The binder covers a mostly helical surface of a DUF4404 family protein from Chloroflexota, where a patch of leucines lies among acidic side chains, glutamines and a histidine.

Target sequence: MDDKHLDSLLEKVHAELQSVDRVDDEERKLLLDLEQDIQDLLDRAGKTPSILERMQRAVERFEVKYPTLTKLLSEVSAVLSNAGI

Starting antibody Fv: VH: QVQLQESGPGLVKPSETLSLTCTVSGGGGLLTYDSWIRQPPGKGLEWIGYIDYSGKTYYNPSLKSRVTISVDTAKNQFSLNLNSVTAADTAVYYCARQYSSLKGRVRVILGMGVWGQGTPVTVSS VL: DIVMTQSPLSLPVTPGEPASMSCRSSQSLRVNEDNNSLDWYLQKPGQSPQLLIYLASKRDSGVSDRFSGSGSGTNFTLKISRVEAEDVGVYYCMQNLNNRATFGPGTKVDIK

Predicted complex (target, then binder):
Amino acid sequence: MDDKHLDSLLEKVHAELQSVDRVDDEERKLLLDLEQDIQDLLDRAGKTPSILERMQRAVERFEVKYPTLTKLLSEVSAVLSNAGI
Amino acid sequence: QVQLQESGPGLVKPSETLSLTCTVSGGGGLLTYDSWIRQPPGKGLEWIGYIDYSGKTYYNPSLKSRVTISVDTAKNQFSLNLNSVTAADTAVYYCARQYSSLKGRVRVILGMGVWGQGTPVTVSS
Amino acid sequence: DIVMTQSPLSLPVTPGEPASMSCRSSQSLRVNEDNNSLDWYLQKPGQSPQLLIYLASKRDSGVSDRFSGSGSGTNFTLKISRVEAEDVGVYYCMQNLNNRATFGPGTKVDIK
Repeated sequence: MDDKHLDSLLEKVHAELQSVDRVDDEERKLLLDLEQDIQDLLDRAGKTPSILERMQRAVERFEVKYPTLTKLLSEVSAVLSNAGI
Repeated sequence: QVQLQESGPGLVKPSETLSLTCTVSGGGGLLTYDSWIRQPPGKGLEWIGYIDYSGKTYYNPSLKSRVTISVDTAKNQFSLNLNSVTAADTAVYYCARQYSSLKGRVRVILGMGVWGQGTPVTVSS
Repeated sequence: DIVMTQSPLSLPVTPGEPASMSCRSSQSLRVNEDNNSLDWYLQKPGQSPQLLIYLASKRDSGVSDRFSGSGSGTNFTLKISRVEAEDVGVYYCMQNLNNRATFGPGTKVDIK
């Protein structure tokens, strides 16, 4: 059940990343790394604490600019934390 | 709104390299698949290839040995190089943009929703 | 390689009446249970192609609801419920499976 919820959140995160524009090089790199994290989670590849750290950096960097994206990242982080990552 | 515009020389000599650039304006999106398509006079559309947001390229197998697609993110441009051209490469060249969606656990590349105006290229001595 | 065919190659139409055309692929275009990687494009005379339908049945933004796409697997149909003069042009289907795209040969739609 949590897998279906996580998959739904990741689809929504992907959609929000699709609409991002006008970012600097460091922001672009962070968002592309997050896209890879989404793919790794969908593939059920390893989960590491670095995923949560990247999501927190993205929340802090983008919460004013992209509030819908950061709300979704916080929800993903909560799901991952509750599952023991 | 996203707009695409092709630019480059309209005349290329046989055996030389055709080089075209597509400039993206009006925003862009992050997760893009940027394509080149051509249409010989009086004929149908032929997909040449695309480059994805990670820099990976995918080419039409019939052209793969002669084609290079590249991106310049600082200039919001992507480019086509087609080597060793002949008269058969005479066509209108279009650039187009695609996005992706996740459907279940599968990444699906969506349709070409944004097209450039097209740029005619003639290969002639 | 996936081969795409379209029929008819030429389709004379009368304004106000329905029109239908088909696209076939040499291999299944299914990406999952509900989705097929098949697009429809219209190229009006002197213009760039424009997207009408993606994923076999989904209309692109701003496309008239007179256009509908259907089908799955290897057989797909585009329908125009009521033809208008501005619908003249060449209609192409395109498959976009496995990081490779292929256009069909086109159906040329003209007013009778």

Residues are numbered sequentially along each chain, not by an antibody scheme. The starting contacts come from heavy-chain loops rather than light-chain ones. None of these binders has been made or tested, so structures and outcomes alike are predictions. Each mutant is built from, and compared with, the best design so far, called the reference.

## Position 53

Heavy-chain Y53, in CDR-H2, rests against target E35. Is Y to L at position 53 positive, negative or null for affinity? Negative, the prediction says, so the reference stands. The mutant has no reliably modelled pose, which leaves the cause open.

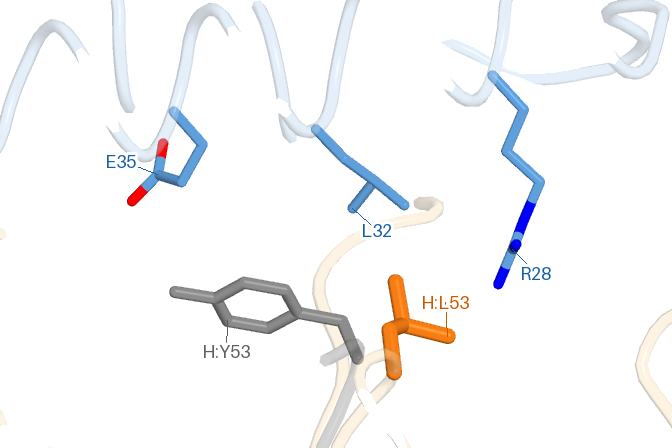
Heavy-chain Y to L at position 53, with the old side chain gray, the new one orange, and target R28, L32 and E35 blue. Throughout, dashed lines are the polar contacts of just the one model drawn; the discussion ignores those that don't recur across predictions.

## Positions 30 and 105

Heavy-chain L30, in CDR-H1, nestles among target L17, R28, L31 and L32. Heavy-chain R105, in CDR-H3, forms a salt bridge with target D7 and touches L42. Would L to Q at position 30 with R to Y at position 105 help or hurt? Hurt, and badly, by prediction. No dependable pose emerges. Putting a polar group among leucines and removing a charge pair could both be costly.

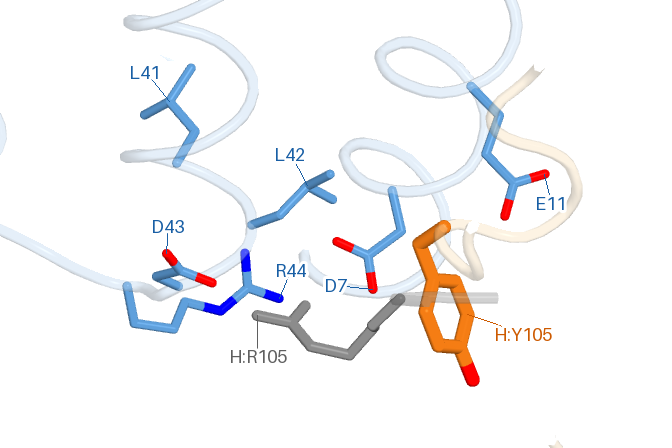
Heavy-chain R to Y at position 105, overlaid on the reference pose near target D7, E11 and L42.

## Positions 104 and 105

Heavy-chain G104 grazes target E11, while its neighbour R105 pairs with target D7. With G to A at position 104 and R to Q at position 105, is the mutant expected to bind less well? Yes, less well. Its pose is uncertain. Neutral glutamine cannot keep the salt bridge, though alanine might also strain the loop.

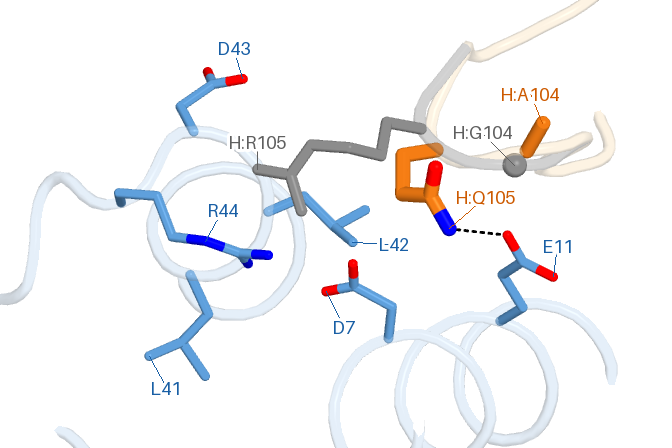
Heavy-chain G to A at position 104 and R to Q at position 105, near target D7, E11 and L42.

## Position 28

Heavy-chain G28, in CDR-H1, only brushes target D21. Does G to T at position 28 affect predicted binding? It doesn't appear to, and glycine stays. Threonine scarcely reaches D21 either, which suggests little role for this side chain. Heavy-chain L30 loses its backbone hydrogen bond to target V20 without evident cost.

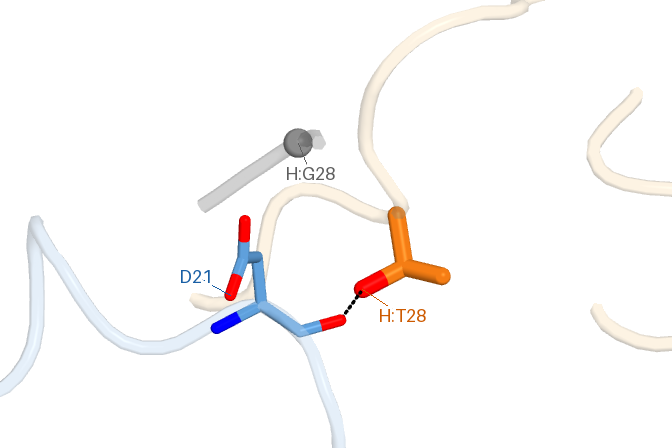
Heavy-chain G to T at position 28, beside target D21.

## Positions 27 and 105

Heavy-chain G27 also skims target D21, and heavy-chain R105 holds target D7 and L42. How should we rate G to Y at position 27 with R to K at position 105? Most likely null for predicted affinity, so neither is kept. Tyrosine lies against target D21 and R22, hydrogen bonding to the latter, and lysine preserves the salt bridge. Packing lost elsewhere on target H14 and Q18 may offset any gain.

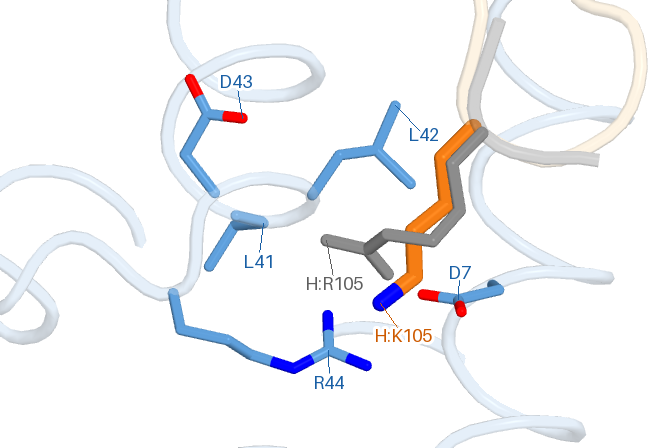
Heavy-chain R to K at position 105, near target D7, L42 and R44.

## Position 102

Heavy-chain L102, in CDR-H3, sits against target E11, H14 and L42. Would L to I at position 102 help or hurt the interaction? It is predicted to help, and this mutant becomes the reference. Isoleucine touches the same residues, while CDR-H1 loses some packing, so the contacts do not explain the gain. Branching nearer the backbone may steady the loop.

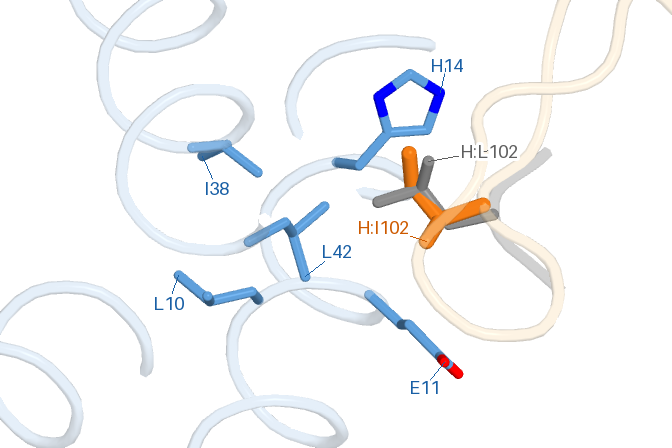
Heavy-chain L to I at position 102, among target E11, H14 and L42.

## Positions 32 and 100

Heavy-chain T32 hardly meets target Q18, whereas heavy-chain S100 hydrogen bonds to target H14 and Q18. Do T to A at position 32 and S to T at position 100 weaken binding? No, the mutant is predicted to bind better, and both substitutions carry forward.

Threonine keeps serine's hydrogen bonds. In CDR-H1, G29 takes over from L30 in bonding to the target backbone, while L30 and L31 regain packing on target L17 and H14, respectively. A better-seated loop may be the reason, but neither substitution can be credited alone.

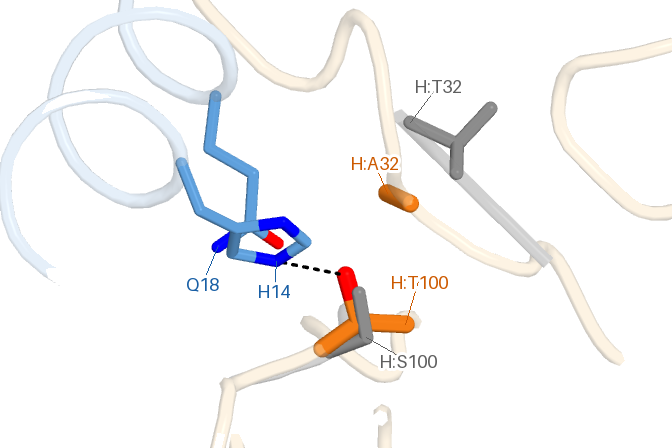
Heavy-chain T to A at position 32 and S to T at position 100, beside target H14 and Q18.

## Positions 99 and 100

In CDR-H3, heavy-chain Y99 leans on target Q18, and the hydroxyl of heavy-chain T100 bonds to target H14. Do Y to F at position 99 and T to Y at position 100 affect binding? They seem to: predicted binding weakens greatly. Phenylalanine still meets Q18. The new tyrosine keeps the backbone bonds, but its hydroxyl goes to target E35 instead of H14. Its bulk may disturb its neighbours, since heavy-chain L31 and R107 both lose contact with H14.

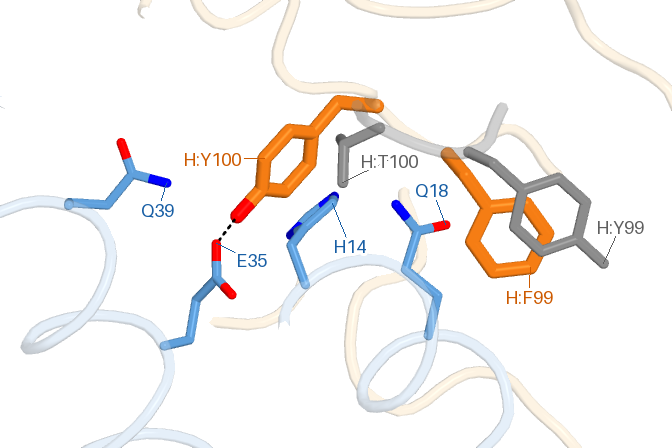
Heavy-chain Y to F at position 99 and T to Y at position 100, near target H14, Q18 and E35.

## Positions 29 and 53

Heavy-chain G29 bonds backbone to backbone with target Q18, and heavy-chain Y53 now contacts target R28 and L32. Is G to Q at position 29 with Y to F at position 53 positive, negative or null? Most likely negative for computed affinity. Glutamine loses the backbone bond, and phenylalanine shifts its packing from L32 to target E35. The loop may need glycine's flexibility, although the missing tyrosine hydroxyl could matter too.

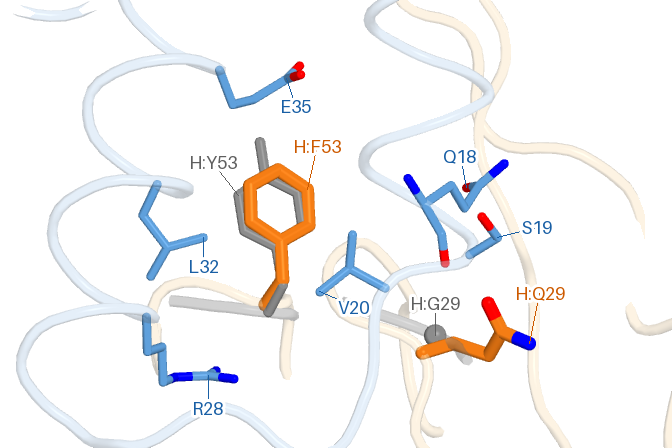
Heavy-chain G to Q at position 29 and Y to F at position 53, near target Q18, R28, L32 and E35.

## Position 30

Heavy-chain L30 is surrounded by target L17, V20, R28, L31 and L32. Would L to V at position 30 help or hurt? Hurt, according to the prediction. Valine makes a backbone hydrogen bond with V20 but gives up all that packing. Though still hydrophobic, it is probably too short to fill the patch.

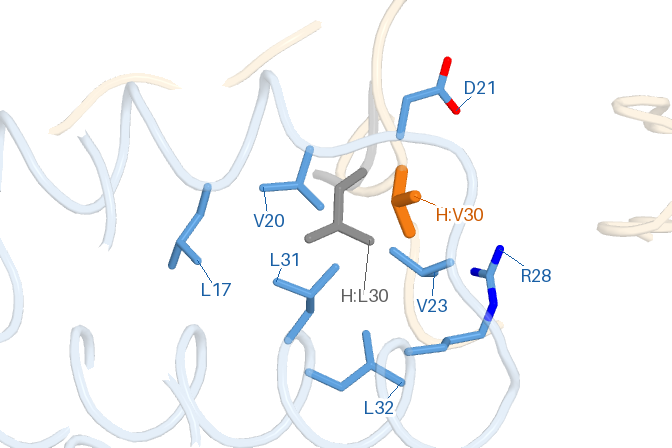
Heavy-chain L to V at position 30, facing target L17, V20, R28, L31 and L32.

## Positions 53 and 54

Heavy-chain Y53 touches target L32 and bonds through its backbone to target R28, while heavy-chain S54 has no steady partner. With Y to P at position 53 and S to R at position 54, does the mutant bind less well? No, modelled binding improves, making this the reference.

Proline retains the bond to R28. Arginine lies along L32, hydrogen bonds to its backbone and forms a salt bridge with target E35. Its long, charged side chain plausibly suits a leucine beside an acid, though proline may contribute by shaping the loop.

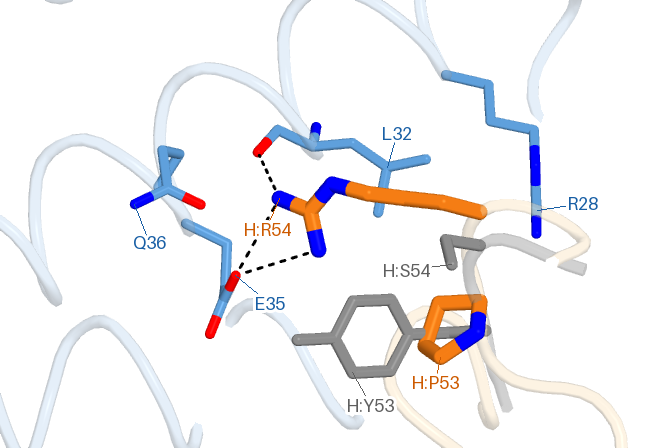
Heavy-chain Y to P at position 53 and S to R at position 54, near target R28, L32 and E35.

## Positions 99 and 101

Heavy-chain Y99 rests on target Q18, and heavy-chain S101 just reaches target H14. Do Y to R at position 99 and S to T at position 101 change binding? Apparently so: it is predicted to weaken. Arginine still contacts Q18, and threonine remains peripheral. The cost may be indirect, as heavy-chain G29 and R105 lose hydrogen bonds to the target backbone.

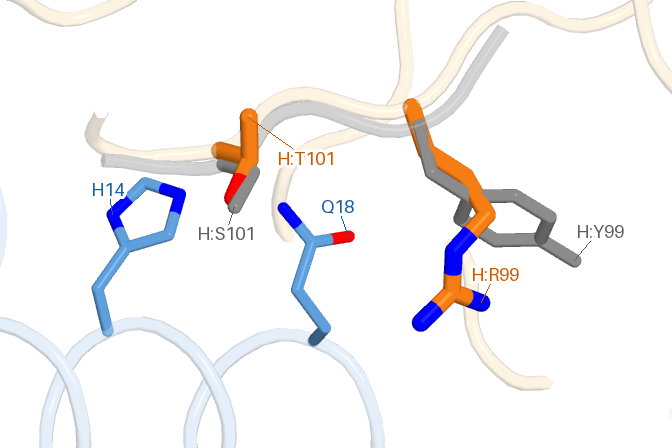
Heavy-chain Y to R at position 99 and S to T at position 101, beside target H14 and Q18.

## Positions 29 and 107

Heavy-chain G29 bonds to the backbone of target Q18. Heavy-chain R107, in CDR-H3, touches target H14 and Q39 and pairs with E35. How do G to Y at position 29 and R to E at position 107 rate for affinity? Negative, as computed. Tyrosine trades the backbone bond for contact with target D21. Glutamate hydrogen bonds to H14 but sits near the similarly charged E35, so repulsion is a likely contributor.

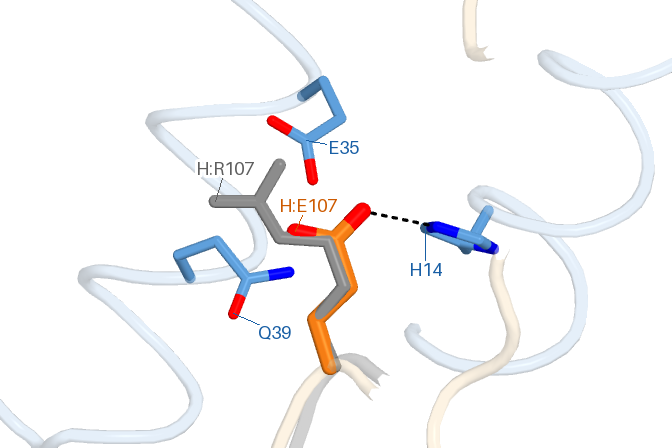
Heavy-chain R to E at position 107, near target H14, E35 and Q39.

## Aspartate at 99, leucine at 107

Heavy-chain Y99 covers target Q18, and heavy-chain R107 bridges to target E35. Would Y to D at position 99 with R to L at position 107 help or hurt? The pair is expected to hurt. Aspartate keeps contact with Q18, but leucine hardly reaches the target, and heavy-chain R54 also loses its salt bridge to E35. Leaving that acid unpaired may explain the decline.

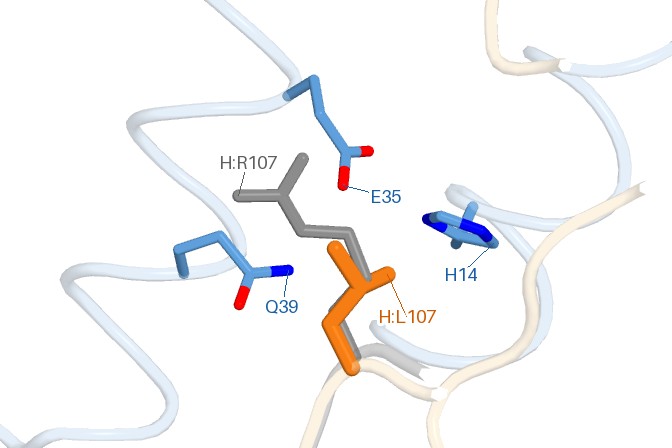
Heavy-chain R to L at position 107, near target H14, E35 and Q39.

## Glutamine at 99, tyrosine at 107

Start again from heavy-chain Y99 on target Q18 and heavy-chain R107 paired with target E35. With Y to Q at position 99 and R to Y at position 107, does the mutant bind less well? Yes, far less well, by prediction. Glutamine only grazes Q18. Tyrosine preserves packing on target H14 and Q39 but carries no charge, and heavy-chain R54 switches to target D33. An unpaired E35 and a looser hold on Q18 probably add up.

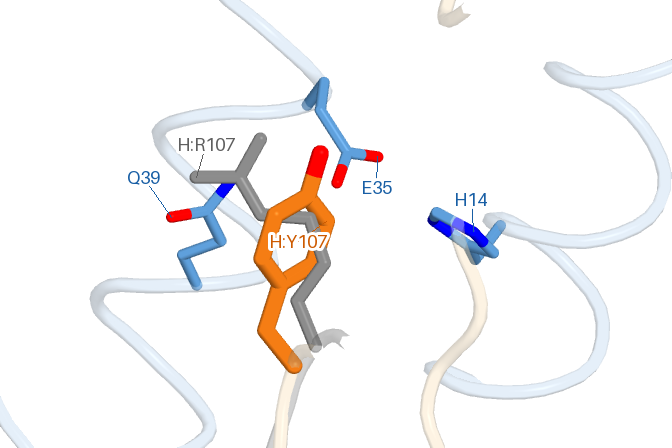
Heavy-chain R to Y at position 107, near target H14, E35 and Q39.

## What does this target want?

The best design is predicted to bind far better than the start, with a confidently modelled interface. Its substitutions, all heavy-chain, are T to A at position 32, Y to P at 53, S to R at 54, S to T at 100 and L to I at 102.

Final sequence: VH: QVQLQESGPGLVKPSETLSLTCTVSGGGGLLAYDSWIRQPPGKGLEWIGYIDPRGKTYYNPSLKSRVTISVDTAKNQFSLNLNSVTAADTAVYYCARQYTSIKGRVRVILGMGVWGQGTPVTVSS VL: DIVMTQSPLSLPVTPGEPASMSCRSSQSLRVNEDNNSLDWYLQKPGQSPQLLIYLASKRDSGVSDRFSGSGSGTNFTLKISRVEAEDVGVYYCMQNLNNRATFGPGTKVDIK

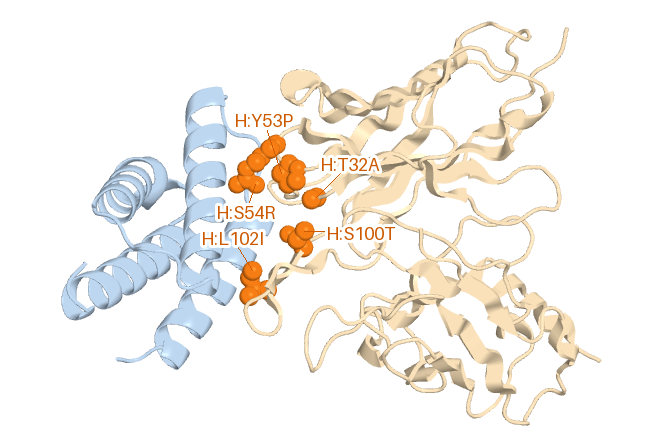
The final complex, with the target pale blue, the binder pale orange and the side chains that differ from the start as orange spheres.

The predictions favor hydrophobic heavy-chain residues of the right shape: leucine at 30 for the target's leucine patch, and isoleucine at 102 against target H14 and L42. They favor positive charge facing the acids, with heavy-chain R54 (alongside P53) and R107 at target E35, and arginine, or perhaps lysine, at 105 for target D7. Around target H14 and Q18, the preferred design has heavy-chain G29, L31, A32, Y99 and a small, hydroxyl-bearing threonine at 100.

The predictions argue against shortening heavy-chain L30. More tentatively, because these substitutions come in pairs, they also disfavor a polar residue at 30, a bulky ring at 100, replacing G29 or Y99, and giving up the positive charge at 105 or 107.